# A nanobody against the flagellar protein FliT

The target is FliT from Thalassotalea, a member of a family of flagellar export chaperones.

Target sequence: MSFASLYQQIDDLSAEITALTEKSEFEHVEAKLALRLELLKKVTEQVRQTGNDQDEKTLRTFLLNVQAQDKIQLEILAKERTKSLDDGQKQSKIKKAVNTYQIVSDN

Starting nanobody: QVQLQESGGGLVQAGGSLRLSCVASGRTSSIGLIVWFRQAPGKERKFVAAINNVVSAYAESVKGRFTISRDNAKNTVHLQMNSLKPEDTAVYYCHSFVPSEAREYWGKGTQVTVSS

The two are predicted to dock like this:
Amino acid sequence: MSFASLYQQIDDLSAEITALTEKSEFEHVEAKLALRLELLKKVTEQVRQTGNDQDEKTLRTFLLNVQAQDKIQLEILAKERTKSLDDGQKQSKIKKAVNTYQIVSDN
Amino acid sequence: QVQLQESGGGLVQAGGSLRLSCVASGRTSSIGLIVWFRQAPGKERKFVAAINNVVSAYAESVKGRFTISRDNAKNTVHLQMNSLKPEDTAVYYCHSFVPSEAREYWGKGTQVTVSS
């Protein structure tokens, strides 16, 4: 299985997270962020096991791209109107999960 | 395949402005996010700004000074850089990633030099 499949799955999750965040449908976003983090750990481990310099450079660039997508997601959250206490609590959990990922993805 | 080409760099005095452009060609329908990075000599590339179809994001160091915008009809992304500081001196790269190809795309870069 090529790394493209893992990259595509991660990118699809990023797109789903963005779409759900724009619709203020936060209930499912935390689970998708967790799944994406697991896939990011998986592709990182698999690429590092190859010892291939080009694959590692591609991974580094992909991680930079994911970090950029996360900044977009945080901007959406910052502009979002809080509708209730429940929405505010879910937004806080999402911000924490995204910030944790940014720390882990920094190589 | 995708090709990215930056333009608009140059030498400018502190406090001045420059407008960078990134023109995309080829299979541009596979491009959703365009990102600007910059790289100062001896340092790693750092995030500057990104734009998807509707939302933009910025590095904290450039917020309020830089504006990213997208012209989908021309497949072009612009980075308007105002109130430039010597710290902004770097090669600026536009970037996209196509996950289905496991492939990164970068422009050749455009030099921005801000003199004090």

The site is a helical surface that includes target residues Ala4, Tyr7, Asp11 and Glu22, and a stretch from Thr58 to Ile76. Numbering runs sequentially along each chain, without an antibody scheme. All structures and outcomes here are computed rather than measured, so real binding may differ.

Every mutation is in the nanobody. Each design is built on the running best, initially the starting sequence, and compared with it.

## CDR2 and CDR3 across the helical face

Problem: Is predicted binding lost with Phe97→Ser and Glu104→Asp?

Solution: Yes, it declines sharply, so the starting design stays. In CDR3, the Phe97 ring packs against target Tyr7, Thr58, Phe62 and Asn65, whereas serine only grazes Asn65. Asp104 hydrogen-bonds to target Asn65 instead of Thr61, and the nanobody shifts. Losing the aromatic packing is a plausible cause, though the mutations are not separated.

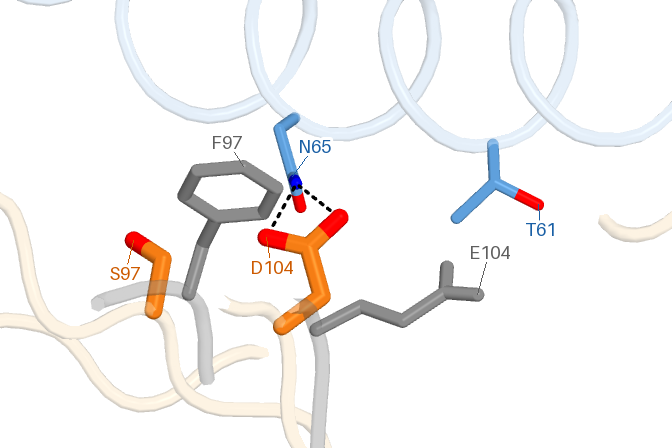
Phe97→Ser and Glu104→Asp near target Thr61 and Asn65, with the old binder laid onto the new pose (old side chains gray, new orange, target residues blue). Throughout, dashed lines are the polar contacts of just the one model drawn; the text counts only contacts that most of the models share.

Problem: Would you expect Val54→Arg and Glu104→Ser to loosen the hold on the target?

Solution: No, the predicted hold tightens, and this becomes the running best. In CDR2, Val54 hardly reaches target Glu22, but the long, positive arginine forms a salt bridge with it. Ser104 keeps the hydrogen bond to target Thr61 with less packing. The charge pairing may explain the gain, but either mutation could contribute.

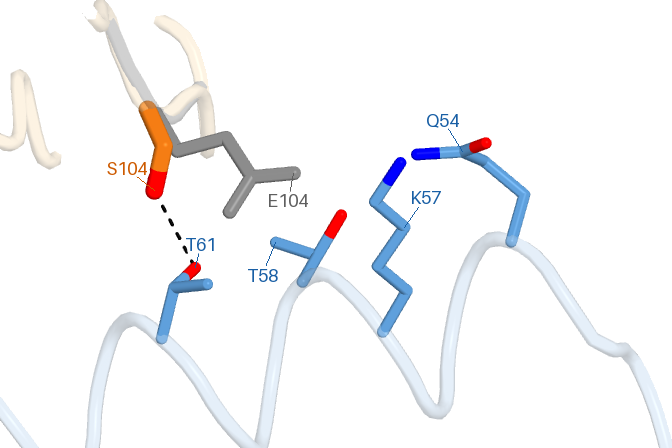
Glu104→Ser beside target Gln54, Lys57, Thr58 and Thr61.

Problem: Are Val55→Gly and Pro99→Ala beneficial, detrimental or neutral?

Solution: Beneficial, as predicted, and both are carried forward. Gly55 gives up most of valine's packing on target Ile72 and Ile76, while Ala99 keeps proline's contacts with target Tyr7, Gln8 and Asp11. Elsewhere, binder Arg54 gains target Thr18 and binder His95 hydrogen-bonds to target Asn65, though some packing on target Ala68 goes. Smaller, more flexible residues may let the loops settle differently.

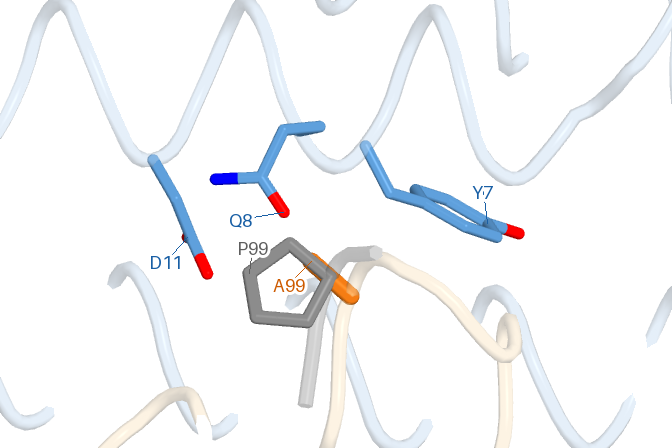
Pro99→Ala against target Tyr7, Gln8 and Asp11.

Problem: Is it true that Asn52→Ser and Glu101→Pro would leave binding unaffected?

Solution: No, predicted binding drops steeply, and the pair is discarded. Asn52 rests on target Ile72, which the shorter serine scarcely reaches. Position 101 loses a marginal contact with target Ala4, and neighbouring Ala102 comes off that residue too. Lost CDR2 packing, a proline-constrained CDR3, or both could be responsible.

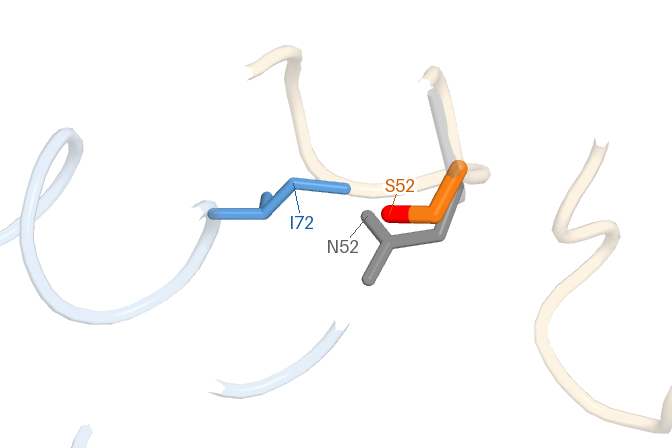
Asn52→Ser beside target Ile72.

## CDR3 near target Thr61 and Tyr7

Problem: Rate Asn53→Ser and Ser104→Asp as positive, negative or null for affinity.

Solution: Null, by prediction, so the running best stands. Position 53 has no lasting target contact with either residue. Ser104 only brushes target Thr61 in the running best, whereas aspartate packs and hydrogen-bonds there to no evident benefit. This tolerance points toward Phe97→Ser as the trouble in the first design.

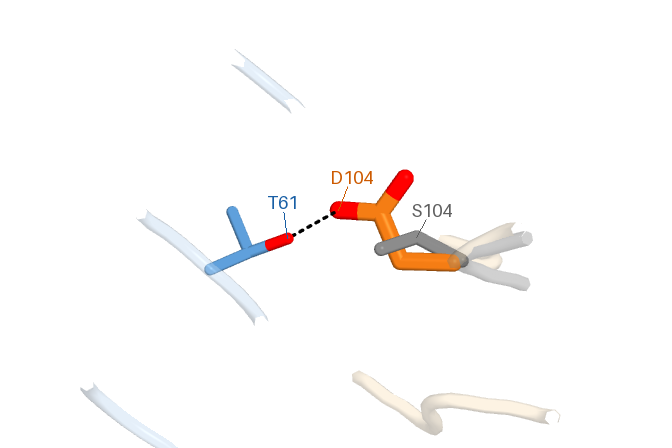
Ser104→Asp beside target Thr61.

Problem: What are Gly32→Lys and Ala102→Gly likely to do to binding?

Solution: Likely nothing, the prediction says, and neither is kept. Position 32 in CDR1 stays clear of the target. Removing the Ala102 methyl group thins the packing on target Ala4 and Tyr7, while binder Ser100 gains a backbone hydrogen bond to target Gln8. The methyl seems dispensable.

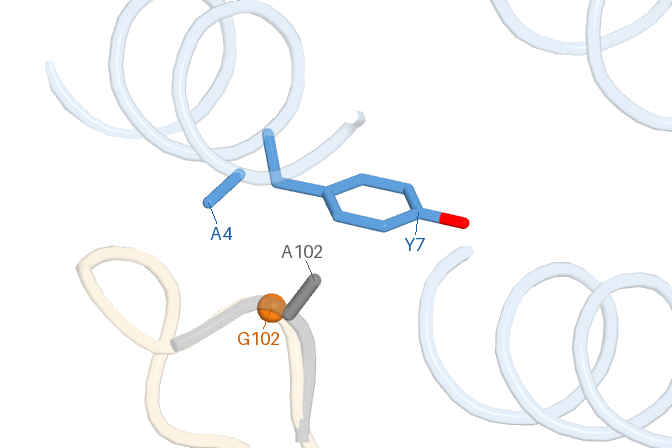
Ala102→Gly beside target Ala4 and Tyr7.

Problem: Is predicted binding lost with Ala99→Arg and Ala102→Gly?

Solution: Yes, it falls a long way, and the running best stays. Arg99 forms a salt bridge with target Asp11 but abandons alanine's packing on Tyr7 and Gln8. Gly102 again makes only faint contact. Since that glycine is tolerated in the previous design, arginine is the likelier culprit, perhaps too long and charged for this spot.

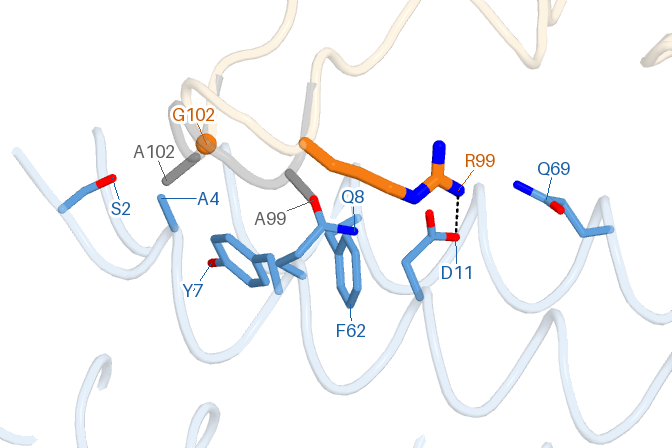
Ala99→Arg and Ala102→Gly among target residues including Ala4, Tyr7, Gln8 and Asp11.

Problem: Would you expect Ser100→Asp and Ser104→Asn to loosen the hold?

Solution: Yes, the modelled hold loosens, so neither is adopted. Both serines touch the target only lightly. Asp100 makes a backbone hydrogen bond to target Gln8, and Asn104 and framework Trp106 pack on target Thr61. These added contacts do not explain the decline.

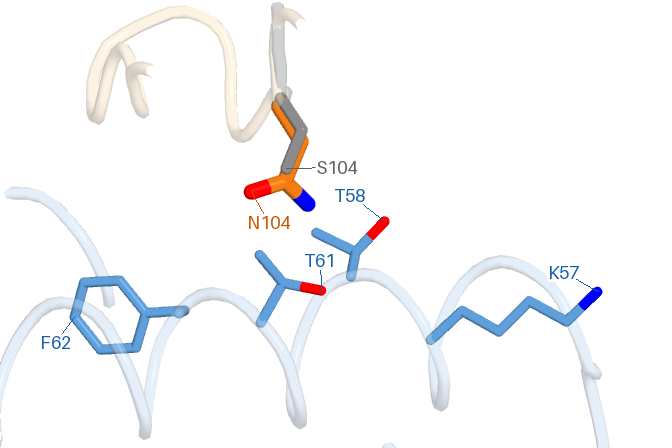
Ser104→Asn near target Lys57, Thr58, Thr61 and Phe62.

## CDR2 and the base of CDR3

Problem: Choose a label for Gly55→Val and Ala57→Val: beneficial, detrimental or neutral.

Solution: Detrimental to predicted binding, and the pair is dropped. Val55 packs on target Ile72, Glu75 and Ile76, and Val57 adds Glu75 to alanine's contacts with Lys71 and Ile72. However, framework Lys63 loses its salt bridge to target Glu75, and binder Arg54 leaves target Thr18. Nonpolar bulk beside the glutamate may displace its charged partner.

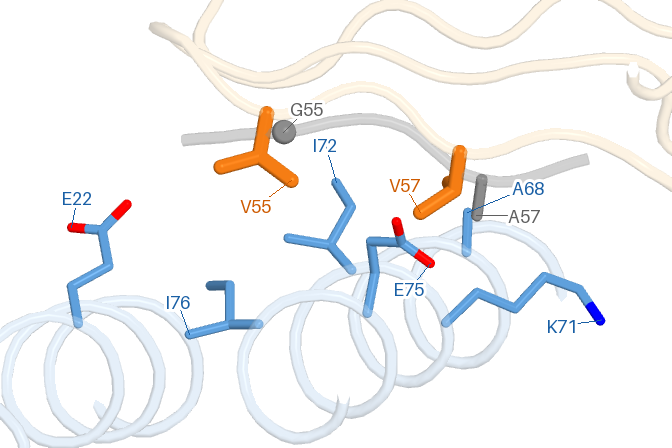
Gly55→Val and Ala57→Val near target Lys71, Ile72, Glu75 and Ile76.

Problem: Is it true that Asn52→Lys and Phe97→Asp would leave binding unaffected?

Solution: No, predicted binding plunges, and the running best remains. Asn52's packing on target Ile72 and Phe97's on target Tyr7, Thr58 and Phe62 give way to an interface that cannot be placed reliably. Charged side chains probably suit these largely nonpolar surfaces poorly, but the blame cannot be divided.

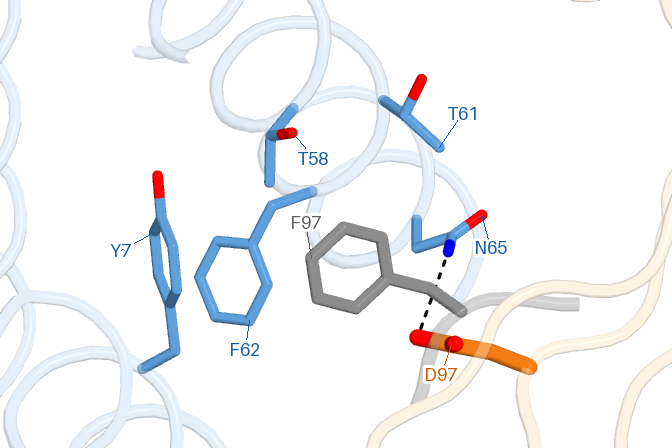
Phe97→Asp near target Tyr7, Thr58, Thr61, Phe62 and Asn65.

Problem: Rate Ile51→Val and His95→Ile as positive, negative or null for affinity.

Solution: Negative, by prediction, so both are left behind. Position 51 skims target Ile72 either way. His95 packs on target Thr61 and hydrogen-bonds to Asn65, while isoleucine hardly meets either. Poorer packing against Thr61 may be the cost.

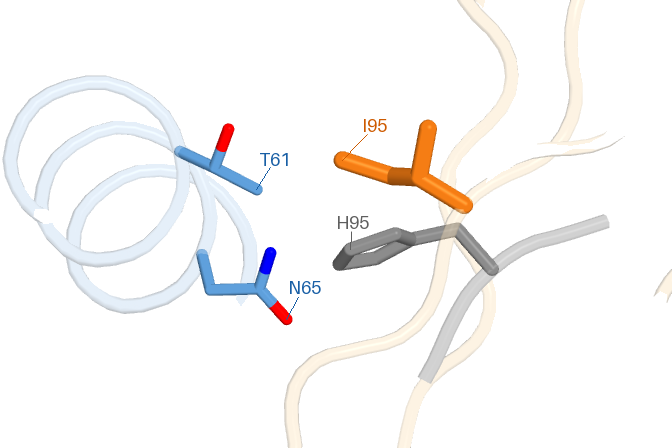
His95→Ile beside target Thr61 and Asn65.

## Around target Thr18 and Glu22

Problem: What are Arg54→Gly and Phe97→Ile likely to do to binding?

Solution: Likely diminish it greatly, according to the prediction, and neither is kept. Gly54 loses the salt bridge to target Glu22 and nearly all packing there and on Thr18. Ile97 contacts target Phe62 and Asn65 but misses Tyr7 and Thr58. A nonpolar side chain may not be enough to replace the ring, though the loss at 54 clouds that reading.

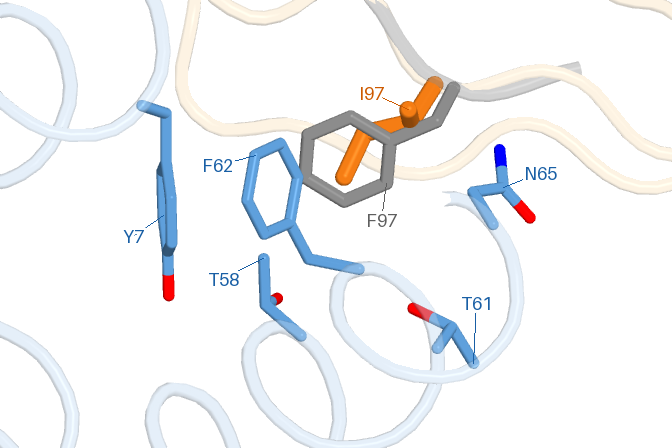
Phe97→Ile near target Tyr7, Thr58, Thr61, Phe62 and Asn65.

Problem: Is predicted binding lost with Ile51→Val and Arg54→His?

Solution: No, it is preserved, and the running best is unchanged. Val51 remains at the fringe of target Ile72. Like arginine, His54 packs on target Thr18 and Glu22, with a hydrogen bond replacing the salt bridge, so a full charge seems optional. Tolerance of Val51 also implicates His95→Ile in the earlier decline.

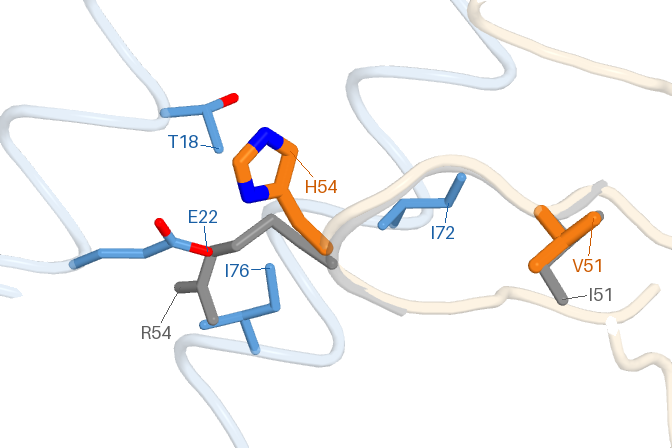
Arg54→His and Ile51→Val near target Thr18, Glu22, Ile72 and Ile76.

Problem: Would you expect Arg54→Ser and Phe97→Gly to loosen the hold?

Solution: Yes, the predicted hold loosens badly, and the pair is set aside. Ser54 hydrogen-bonds to target Glu22 but lacks arginine's packing. Gly97 vacates the patch at target Tyr7, Thr58 and Phe62, and binder Ala99 loses Tyr7 as well. Losing the ring is again a likely contributor.

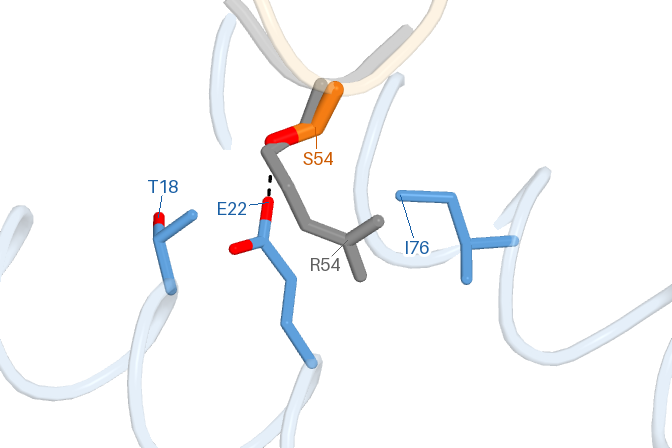
Arg54→Ser near target Thr18, Glu22 and Ile76.

Problem: Are Arg54→Lys and Gly55→Tyr beneficial, detrimental or neutral?

Solution: Neutral in the prediction, so the running best holds. Lys54 retains the salt bridge to target Glu22 but not the packing on Thr18. Unlike glycine, Tyr55 packs on target Glu22, Ile72 and Ile76 and hydrogen-bonds to Glu22. Binder His95 loses its bond to target Asn65. Gains and losses may cancel, and position 55 appears able to take bulk.

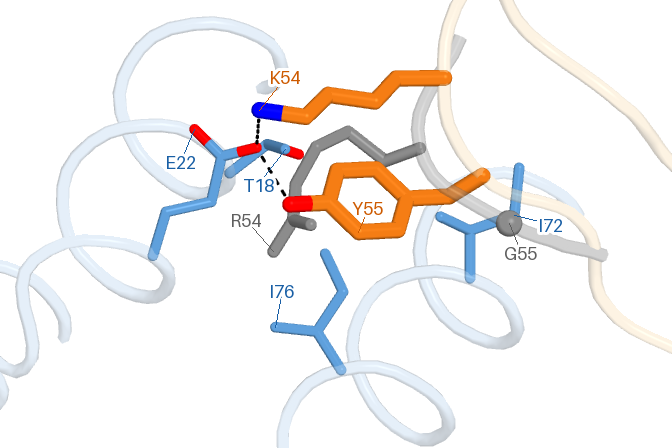
Gly55→Tyr and Arg54→Lys near target Thr18, Glu22, Ile72 and Ile76.

Problem: Is it true that Ala50→Trp and Ser56→Lys would leave binding unaffected?

Solution: No, predicted binding drops heavily, and neither is retained. Both original residues lie just within reach of target Ile72. Trp50 instead packs on target Thr18 and Gln69, and Lys56 grazes Thr18 and Glu22. The nanobody shifts, pulling its Asn52 off target Ile72 and its Ala57 off target Lys71. The large indole may not fit the original arrangement.

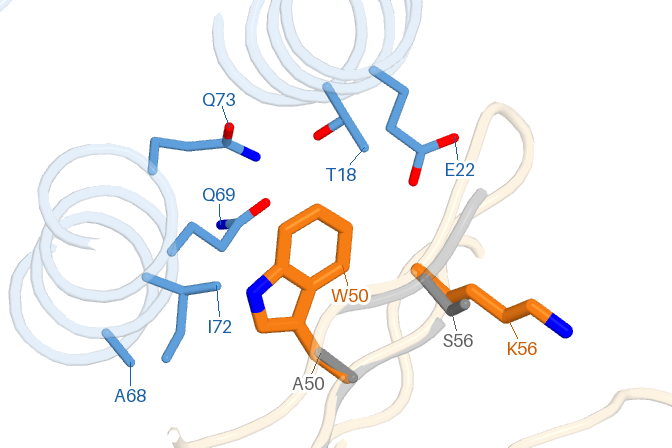
Ala50→Trp and Ser56→Lys near target Thr18, Glu22, Gln69 and Ile72, with the old binder laid onto the new pose.

## Loops facing target Ala4, Tyr7 and Asp11

Problem: Rate Asn52→Phe and Ala102→Trp as positive, negative or null for affinity.

Solution: Strongly negative, by prediction, so the running best stays. Position 52 trades target Ile72 for Thr18. Trp102 leaves target Ala4, keeps Tyr7, reaches Thr58 and Leu59, and hydrogen-bonds to Asp55. Binder Arg54, His95 and Ala99 each lose contact elsewhere, suggesting that the added bulk disturbs the existing fit.

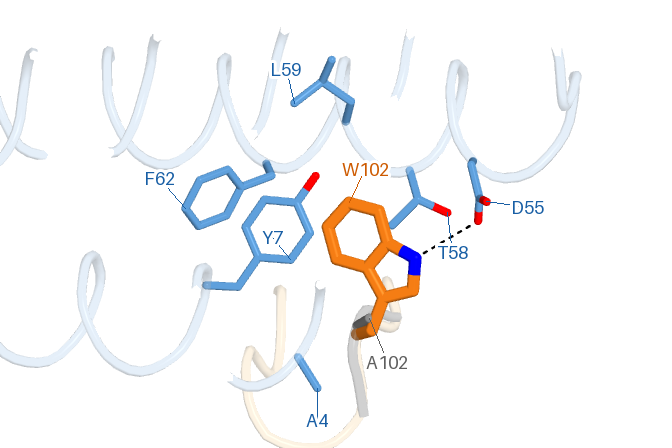
Ala102→Trp among target Ala4, Tyr7, Asp55, Thr58, Leu59 and Phe62.

Problem: What are Ser30→Arg and Ala99→Ile likely to do to binding?

Solution: Likely nothing, as modelled, and they are not carried forward. Arg30 loses serine's faint contact with target Asp11. Ile99 keeps alanine's packing on target Tyr7, Gln8 and Asp11 and adds Phe62. A larger nonpolar residue therefore seems acceptable here, provided that packing survives.

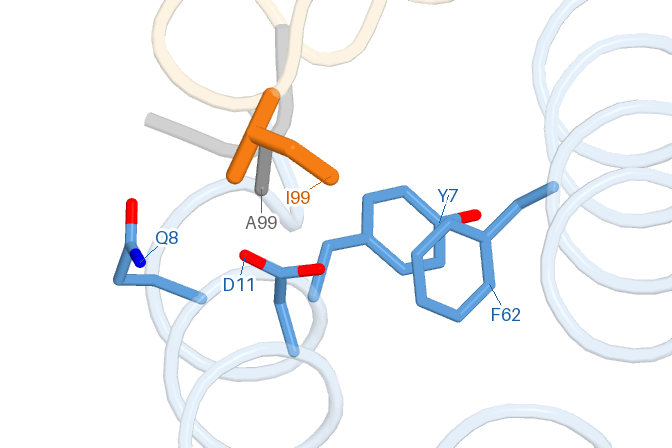
Ala99→Ile against target Tyr7, Gln8, Asp11 and Phe62.

Problem: Is predicted binding lost with His95→Leu and Ala102→Ser?

Solution: No, it is preserved, without displacing the running best. Leu95 loses the hydrogen bond to target Asn65 but, unlike isoleucine, still packs on Thr61, suggesting that packing matters more. Ser102 keeps alanine's contacts with target Ala4 and Tyr7 and adds a hydrogen bond to the Ala4 backbone.

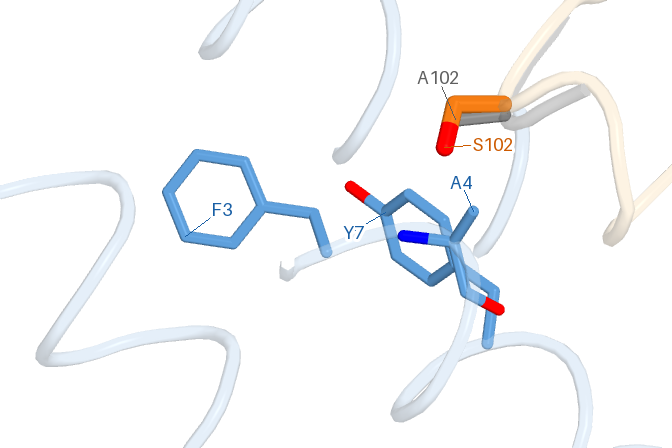
Ala102→Ser beside target Phe3, Ala4 and Tyr7.

## The whole interface

The best design overall carries Val54→Arg, Val55→Gly, Pro99→Ala and Glu104→Ser. It is predicted to bind better than the starting nanobody, with a confidently modelled interface.

Final sequence: QVQLQESGGGLVQAGGSLRLSCVASGRTSSIGLIVWFRQAPGKERKFVAAINNRGSAYAESVKGRFTISRDNAKNTVHLQMNSLKPEDTAVYYCHSFVASEARSYWGKGTQVTVSS

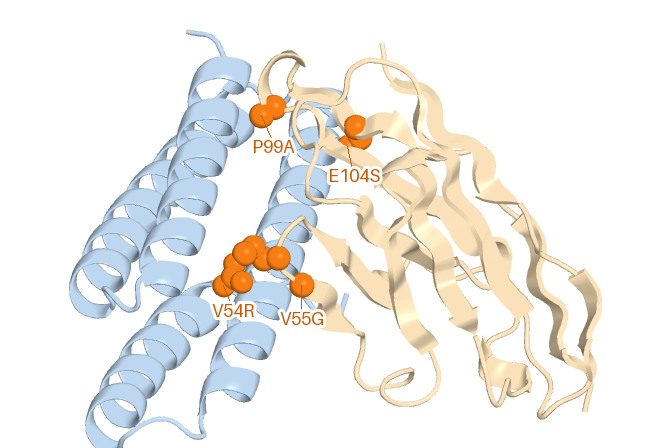
The final complex, with the target pale blue, the binder pale orange and side chains that differ from the start as orange spheres.

The predictions favor keeping binder Phe97 against target Tyr7, Thr58 and Phe62, and binder Asn52 against target Ile72. Every design replacing either fares far worse, although always alongside another mutation. At binder position 54, they favor a polar side chain that reaches target Glu22, such as arginine, lysine or histidine.

In CDR3, they favor nonpolar alanine or isoleucine at 99, a small residue at 102, and histidine or leucine at 95 to pack on target Thr61. Binder positions 55 and 104 allow some variety. The salt bridge from framework Lys63 to target Glu75 looks worth preserving.

They disfavor arginine at binder position 99 and the pairings that put tryptophan at 50 or 102, or valine at both 55 and 57. On this target, new contacts tend not to improve predicted binding when they come at the expense of the existing fit.